Substitutions in a minibinder against the GOLD domain of endoplasmic reticulum vesicle protein 25

The target was the GOLD domain of endoplasmic reticulum vesicle protein 25 from Eremothecium gossypii.

Target sequence: PFCIRDFVEAGNQVVITMESDGRVGDGQVLSFYVIDSMGNEHRRKKNFAEKLNVAFTAPSSAVFDVCFENKAEAAGRSLMRNVEVNIES

Starting binder sequence: PPYDPAPLAPDATLTPYIEPRRDGDRKTFDTEVYLKRKGDAEPVLVEHKVVSVPIGEASDFELLPKGTDRRYRLDVRPRERGTSIRLNELN

Modelled complex:
């Protein structure tokens, strides 16, 4: 897995896009979650293969961990090429 | 190139953490990699790099976790309202 940490002020919209150059059919099973510094989960998506587009509004000012993992990763290869985190304030 | 996972620590996990922080017209990327072996109580920090990049500019740098043959390249572009990060695991 890998995680991006960012501080977000309350009320700001967080838009997360992710694209990977992994291939469907290579056994990719991607998971995504957003957890804040207080342990609250804000978003979760499981069982996707290539890309992600999600948004949420920060209910409080906190540090947010945006994490991605490939549960079916083979041979230690990275299946992710690009993660874009956009923070609107 | 062919890649064989047998030389890797099969019960270990490497986890990169990337934290962009605004610093005026730049963002700093505080990047850490932790190694956790099965049975360890706590992960161990095995790479720590801080890189400063002007907002709007692209940059890349490598992470070389200690005690492993793994390498990562990060391609980053900080923006005023967000950040693009690409992580690549190299051989």
């Amino acid at each position: 897995p890998f995680c991006i940490r960012d501080f977000v002020e309350a009320g700001n919209q967080v838009v997360i896009t992710m694209e990977s150059d992994g291939r469907v059919g290579d056994g990719q099973v991607l998971s995504f979650y957003v957890i804040d510094s207080m342990g609250n989960e804000h978003r979760r998506k499981k069982n996707f293969a290539e890309k992600l587009n999600v948004a949420f509004t920060a209910p409080s000012s906190a540090v947010f961990d945006v994490c991605f993992e490939n549960k079916a990763e083979a041979a230690g290869r990275s299946l992710m090429r690009n993660v874009e985190v956009n923070i609107e304030s | 190139p062919p890649y064989d996972p047998a030389p890797l620590a099969p019960d270990a996990t490497l986890t990169p953490y990337i934290e962009p922080r605004r610093d005026g017209d730049r963002k700093t990327f505080d990047t850490e990699v932790y190694l956790k072996r099965k049975g360890d109580a706590e992960p161990v920090l095995v790479e720590h790099k801080v890189v400063s990049v002007p907002i709007g500019e692209a940059s890349d740098f490598e992470l070389l976790p200690k005690g492993t043959d793994r390498r990562y390249r990060l391609d980053v572009r900080p923006r005023e309202r967000g950040t693009s990060i690409r992580l690549n695991e190299l051989n």

Every structure and binding outcome described here was computed, and none was measured.

The first trial made the binder substitution N88D in strand 6, where the asparagine had only grazed target R81. The prediction for N88D was slightly affinity-reducing, so the starting design remained the current lead. The aspartate lay against target R81, a seemingly suitable pairing of charges, and the contacts did not explain the loss.

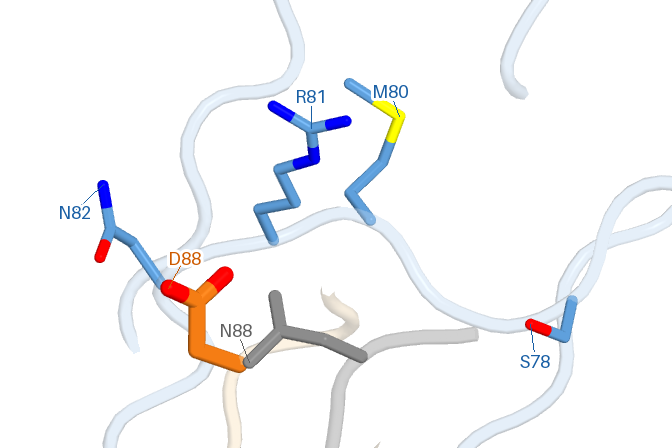
N88D near target R81 and N82, with the old side chain in gray, the new one in orange and target residues in blue. Only one of the repeated predictions is pictured each time, with dashes for its possible hydrogen bonds; the text goes by what most predictions agree on, which may be fewer bonds.

Trial 2 combined Y3L+Y17L+R70F. In the binder's loops, Y3 had no lasting target contact and R70 hydrogen-bonded to the backbone of target G76, while Y17 in strand 1 rested on target C3 and R5. Predicted binding stayed about level, and the set was dropped. L17 kept both partners, suggesting that they did not require a ring. F70 only brushed target G76, and L3 remained unengaged.

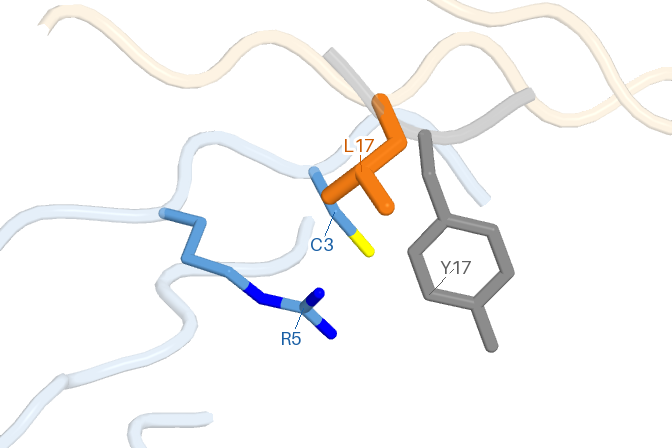
Y17L beside target C3 and R5.

Trial 3 made R81N+S84Y+I85H. Binder loop residue R81 had bonded to the backbone of target S89, while in strand 6, S84 skimmed target E84 and I85 lay against target I4. Due to these substitutions, the modelled interaction was undermined, and they were discarded. Yet N81, Y84 and H85 formed hydrogen bonds with target S89, E84 and V85, respectively. A polar histidine against hydrophobic target I4 may have been costly, but its effect was not isolated.

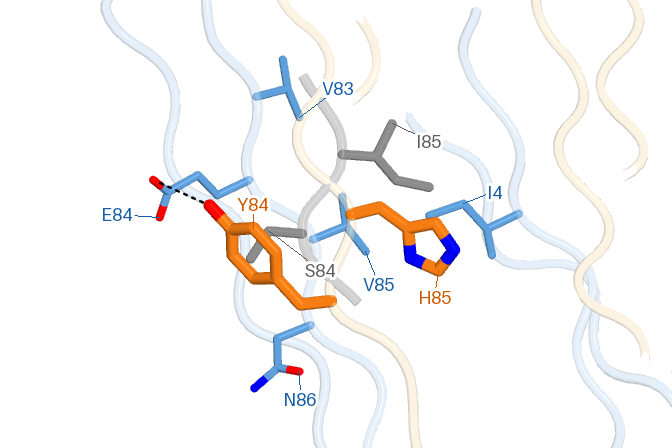
I85H and S84Y with target I4, E84 and V85.

Trial 4 tested P16F in strand 1, where the proline touched target F2 and shared a backbone hydrogen bond with target C3. Following P16F, the complex was predicted to be about equally stable, and proline stayed. Phenylalanine supplied the amide hydrogen that proline lacks, added a backbone bond to target P1 and reached target L79, without evident benefit.

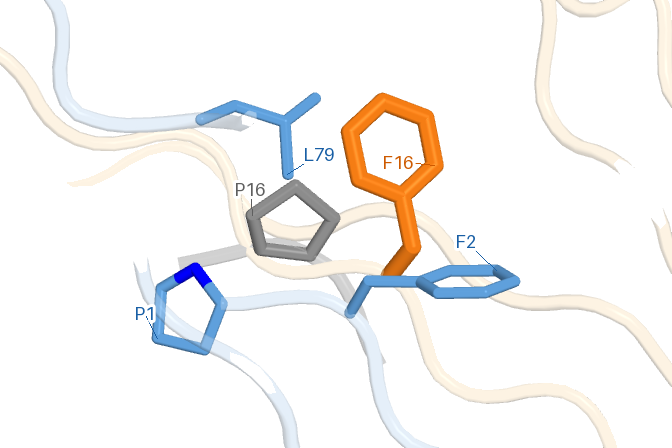
P16F with target P1, F2 and L79.

Trial 5 made E89T in strand 6, replacing a glutamate in faint contact with target S78. The computed verdict was affinity-neutral, and the current lead stood. Threonine leaned on target R77 and bonded to its backbone, but this loop contact apparently added little.

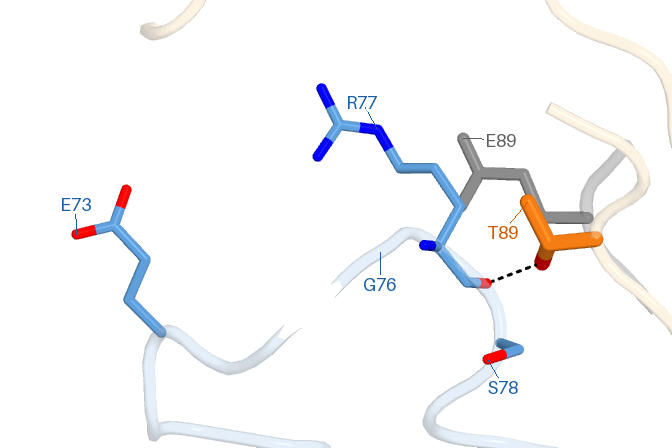
E89T near target R77 and S78.

Trial 6, R81L, removed the arginine that bonded to the backbone of target S89. Modelled binding stayed put, and leucine was not kept. L81 held target S89 through its own backbone, which may explain why the arginine side chain was dispensable.

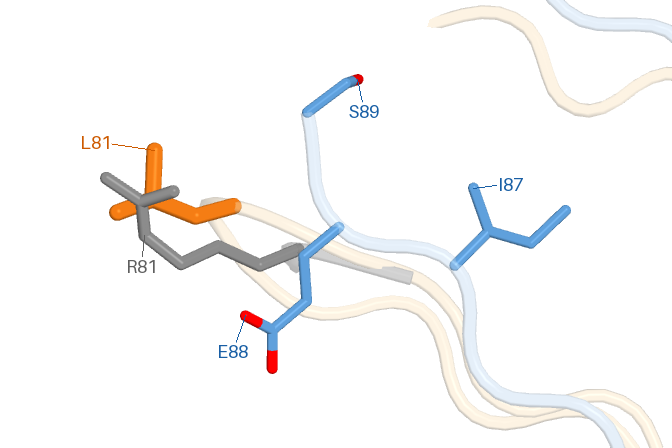
R81L beside target I87, E88 and S89.

Trial 7 combined E19Q+T83V+I85A. Binder E19 in strand 1 had rested on target R5, while in strand 6, T83 grazed target V85 and I85 met target I4. The predicted interaction was essentially undisturbed, and the set was left behind. Q19 kept its partner, and V83 and A85 made backbone bonds with target I87 and V85, perhaps offsetting the lost contact with target I4.

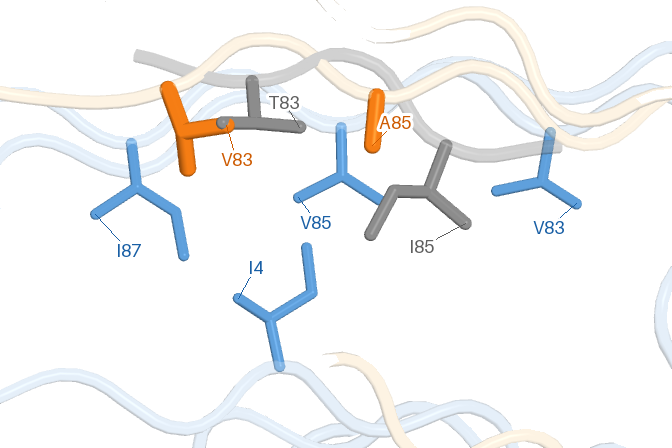
I85A and T83V with target I4, V85 and I87.

Trial 8 made P20I in strand 1, where the proline scarcely reached target I4, R5 and D6. Following P20I, the modelled complex was more stable, and this design became the current lead. Isoleucine settled against target I4 and D6 and formed a backbone hydrogen bond with target R5. It probably helped by extending the strand pairing while offering a branched, hydrophobic side chain to target I4. Binder E89 also gained a salt bridge with target R81.

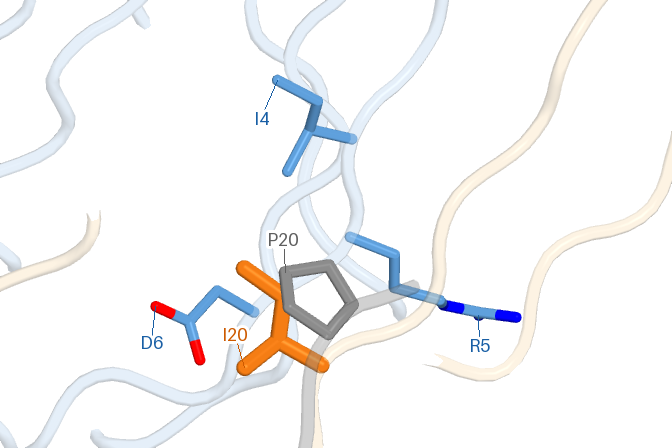
P20I alongside target I4, R5 and D6.

Trial 9 tested I18F in strand 1. The isoleucine had lain against target F2 and made backbone bonds with target C3 and R5. The prediction for I18F was strongly affinity-reducing, and it was rejected. Phenylalanine still touched target F2, but both backbone bonds vanished, as did the one between binder P16 and target C3. The ring was probably too bulky for this site.

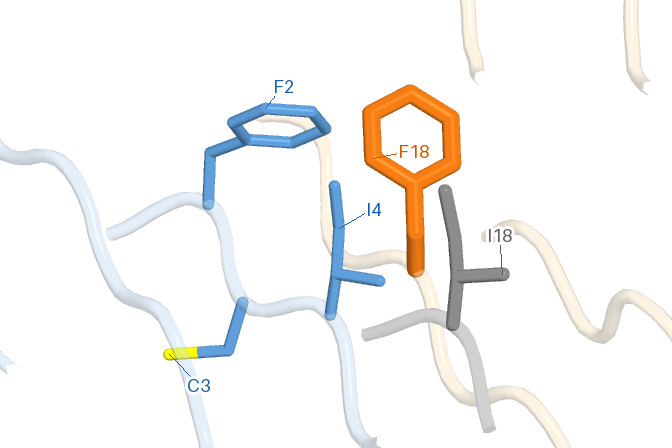
I18F with target F2, C3 and I4.

Trial 10 made Y17F+I20P+R81N. Binder Y17 had touched target C3 and R5 and hydrogen-bonded to target D65, while I20 and R81 had backbone bonds with target R5 and S89. Predicted binding went down, so the current lead stood. The binder shifted, F17 and P20 lost those hydrogen bonds, and N81 paired with target I87 as strand 6 lost bonds to target V85, N86 and I87. Restoring proline plausibly contributed, though the other substitutions could have too.

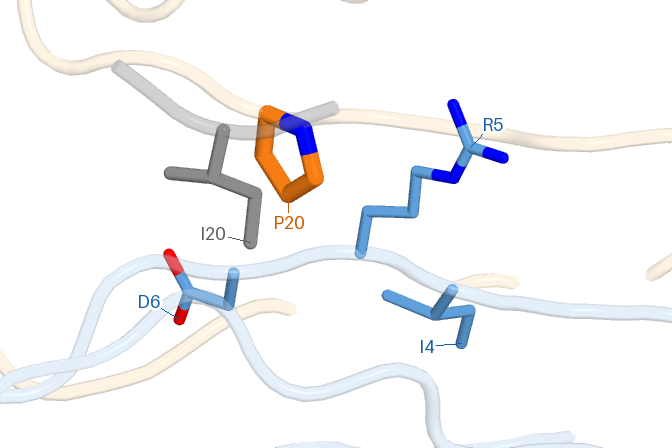
I20P alongside target I4, R5 and D6.

Trial 11 combined P16I+R70W+E89Q. Binder P16 had engaged target F2 and C3, R70 brushed target S78, and E89 formed the salt bridge with target R81. Due to these substitutions, the predicted interaction was slightly reinforced, and all three entered the current lead. I16 added a backbone bond to target P1 and contact with target L79, W70 had no steady partner, and the Q89 backbone bonded to target N82. Since P16F had made the same contacts without a gain, I16 could not be credited alone.

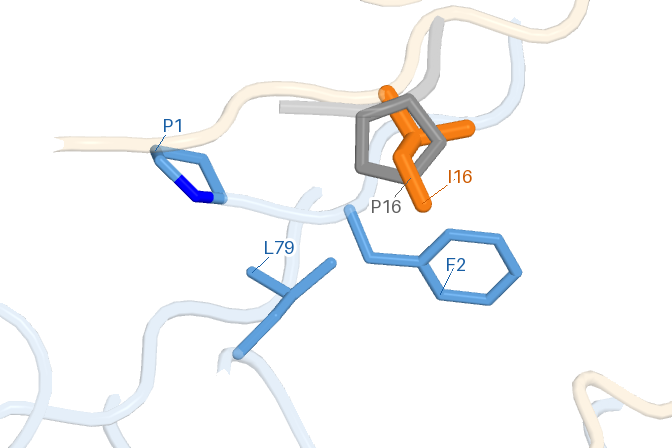
P16I with target P1, F2 and L79.

Trial 12 made Y17H, replacing a tyrosine that now rested only on target C3. The resulting complex was computed to be about equally stable, and histidine was not adopted. It touched target C3 and R5 and bonded to target D65, as tyrosine had earlier, suggesting a tolerant position.

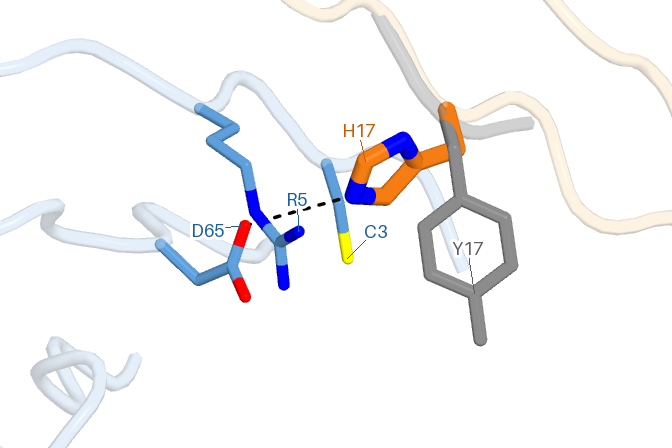
Y17H with target C3, R5 and D65.

Trial 13 tested L8D+S84Q+L87Y. Binder loop residue L8 had skimmed target S78 and L79, S84 bonded to target N86, and L87 in strand 6 touched target F2 and paired with target V83. The set was predicted to be affinity-neutral and was dropped. D8 had no lasting contact, Q84 bonded to target E84 and N86, and Y87 spread across target F2 and L79 through V83. The binder also shifted, and the broader contact brought no apparent advantage.

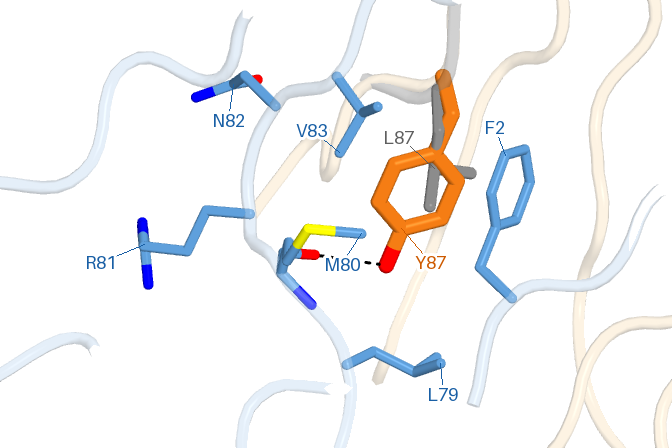
L87Y with target F2 and L79 through V83.

Trial 14, I18W, replaced the isoleucine that met target F2 and paired with target C3 and R5. Predicted binding fell sharply, and isoleucine stayed. Tryptophan kept the backbone bonds and touched target F2, C3 and I4, but binder T15, I16 and I20 lost contact with target P1, F2 and D6, respectively. As with phenylalanine, a large ring seemed to dislodge its neighbors.

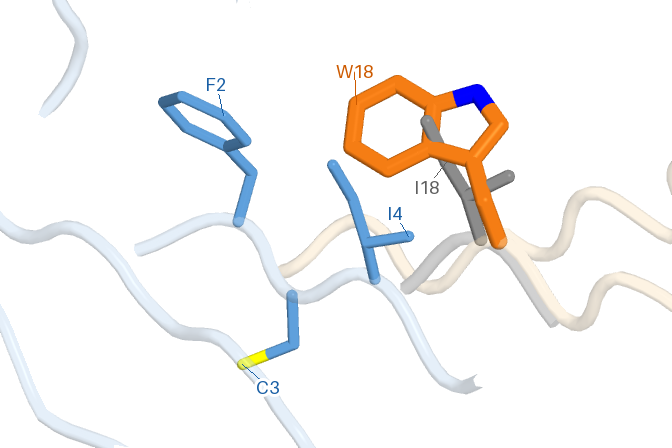
I18W with target F2, C3 and I4.

Trial 15 made I16L+I20P+N88S. Binder I16 had engaged target P1 through C3 and L79, I20 held target I4 through D6, and N88 grazed target N82. The modelled interaction was largely undisturbed, and the current lead was retained. L16 kept its backbone bonds but lost target L79, while P20 and S88 made only glancing contacts. The contacts did not explain why proline was tolerated here, so the value of I20 may depend on context.

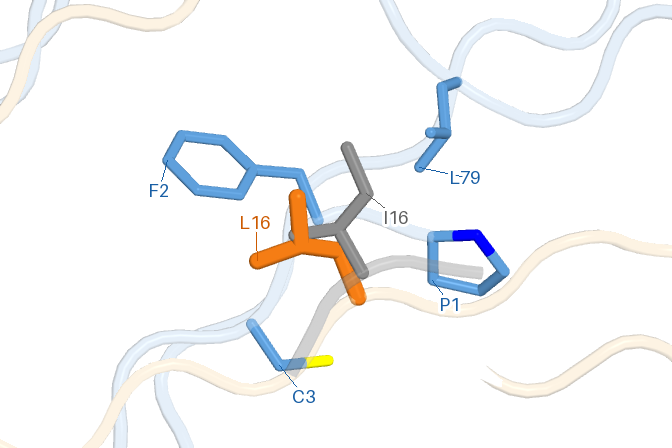
I16L with target P1, F2, C3 and L79.

Trial 16 combined Y17L+T28I+T83I. Binder Y17 had rested on target C3, T28 in strand 2 had no steady target contact, and T83 shared a backbone bond with target I87. Following these substitutions, the predicted complex was slightly more stable, and they were carried forward. I83 added side-chain contact with target I87, L17 touched target C3 and R5, and I28 stayed unengaged. Binder R79 also bonded to the backbone of target I87. The meeting of two isoleucines was a plausible cause, though not an isolated one.

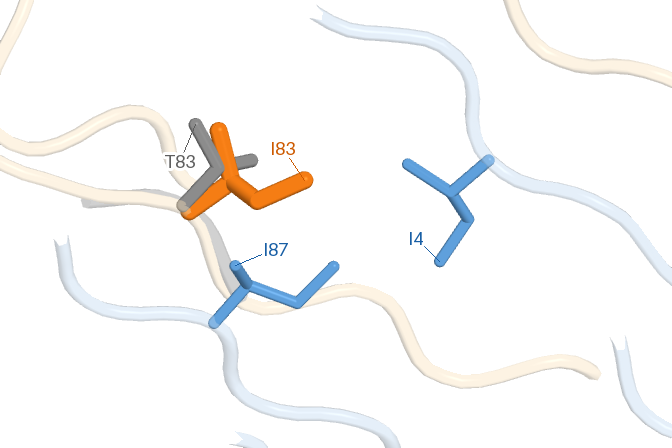
T83I with target I4 and I87.

This design, carrying P16I+Y17L+P20I+T28I+R70W+T83I+E89Q, was the best overall. It was predicted to bind far better than the start, with a confidently modelled interface.

Final binder sequence: PPYDPAPLAPDATLTILIEIRRDGDRKIFDTEVYLKRKGDAEPVLVEHKVVSVPIGEASDFELLPKGTDWRYRLDVRPRERGISIRLNQLN

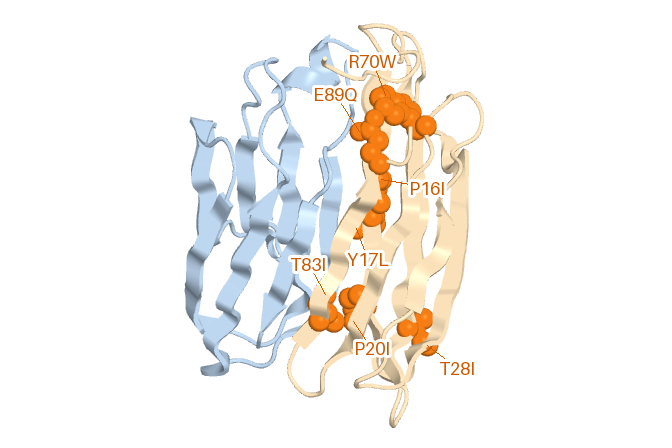
The whole final complex, with the target in pale blue, the binder in pale orange and side chains that differ from the start as orange spheres.

The predictions favored a binder that paired its backbone with both terminal strands of the target. Binder positions 16, 18 and 20 ran along target P1 through D6, and isoleucine suited all three, covering target F2, I4 and L79. Only P20I gave a predicted gain on its own. Binder positions 83, 85 and 87 paired with target I87, V85 and V83, and the favored design had aliphatic side chains there, with polar S84 and R86 between them meeting target N86 and E84. Binder position 17 accepted tyrosine, histidine or leucine.

The predictions most clearly disfavored large aromatic residues at binder position 18. Less firmly, they argued against proline at 20, aspartate at 88, and the combinations containing histidine at 85 or asparagine at 81. Added contacts with the target's loop around R77 and S78 were not enough by themselves to improve predicted binding.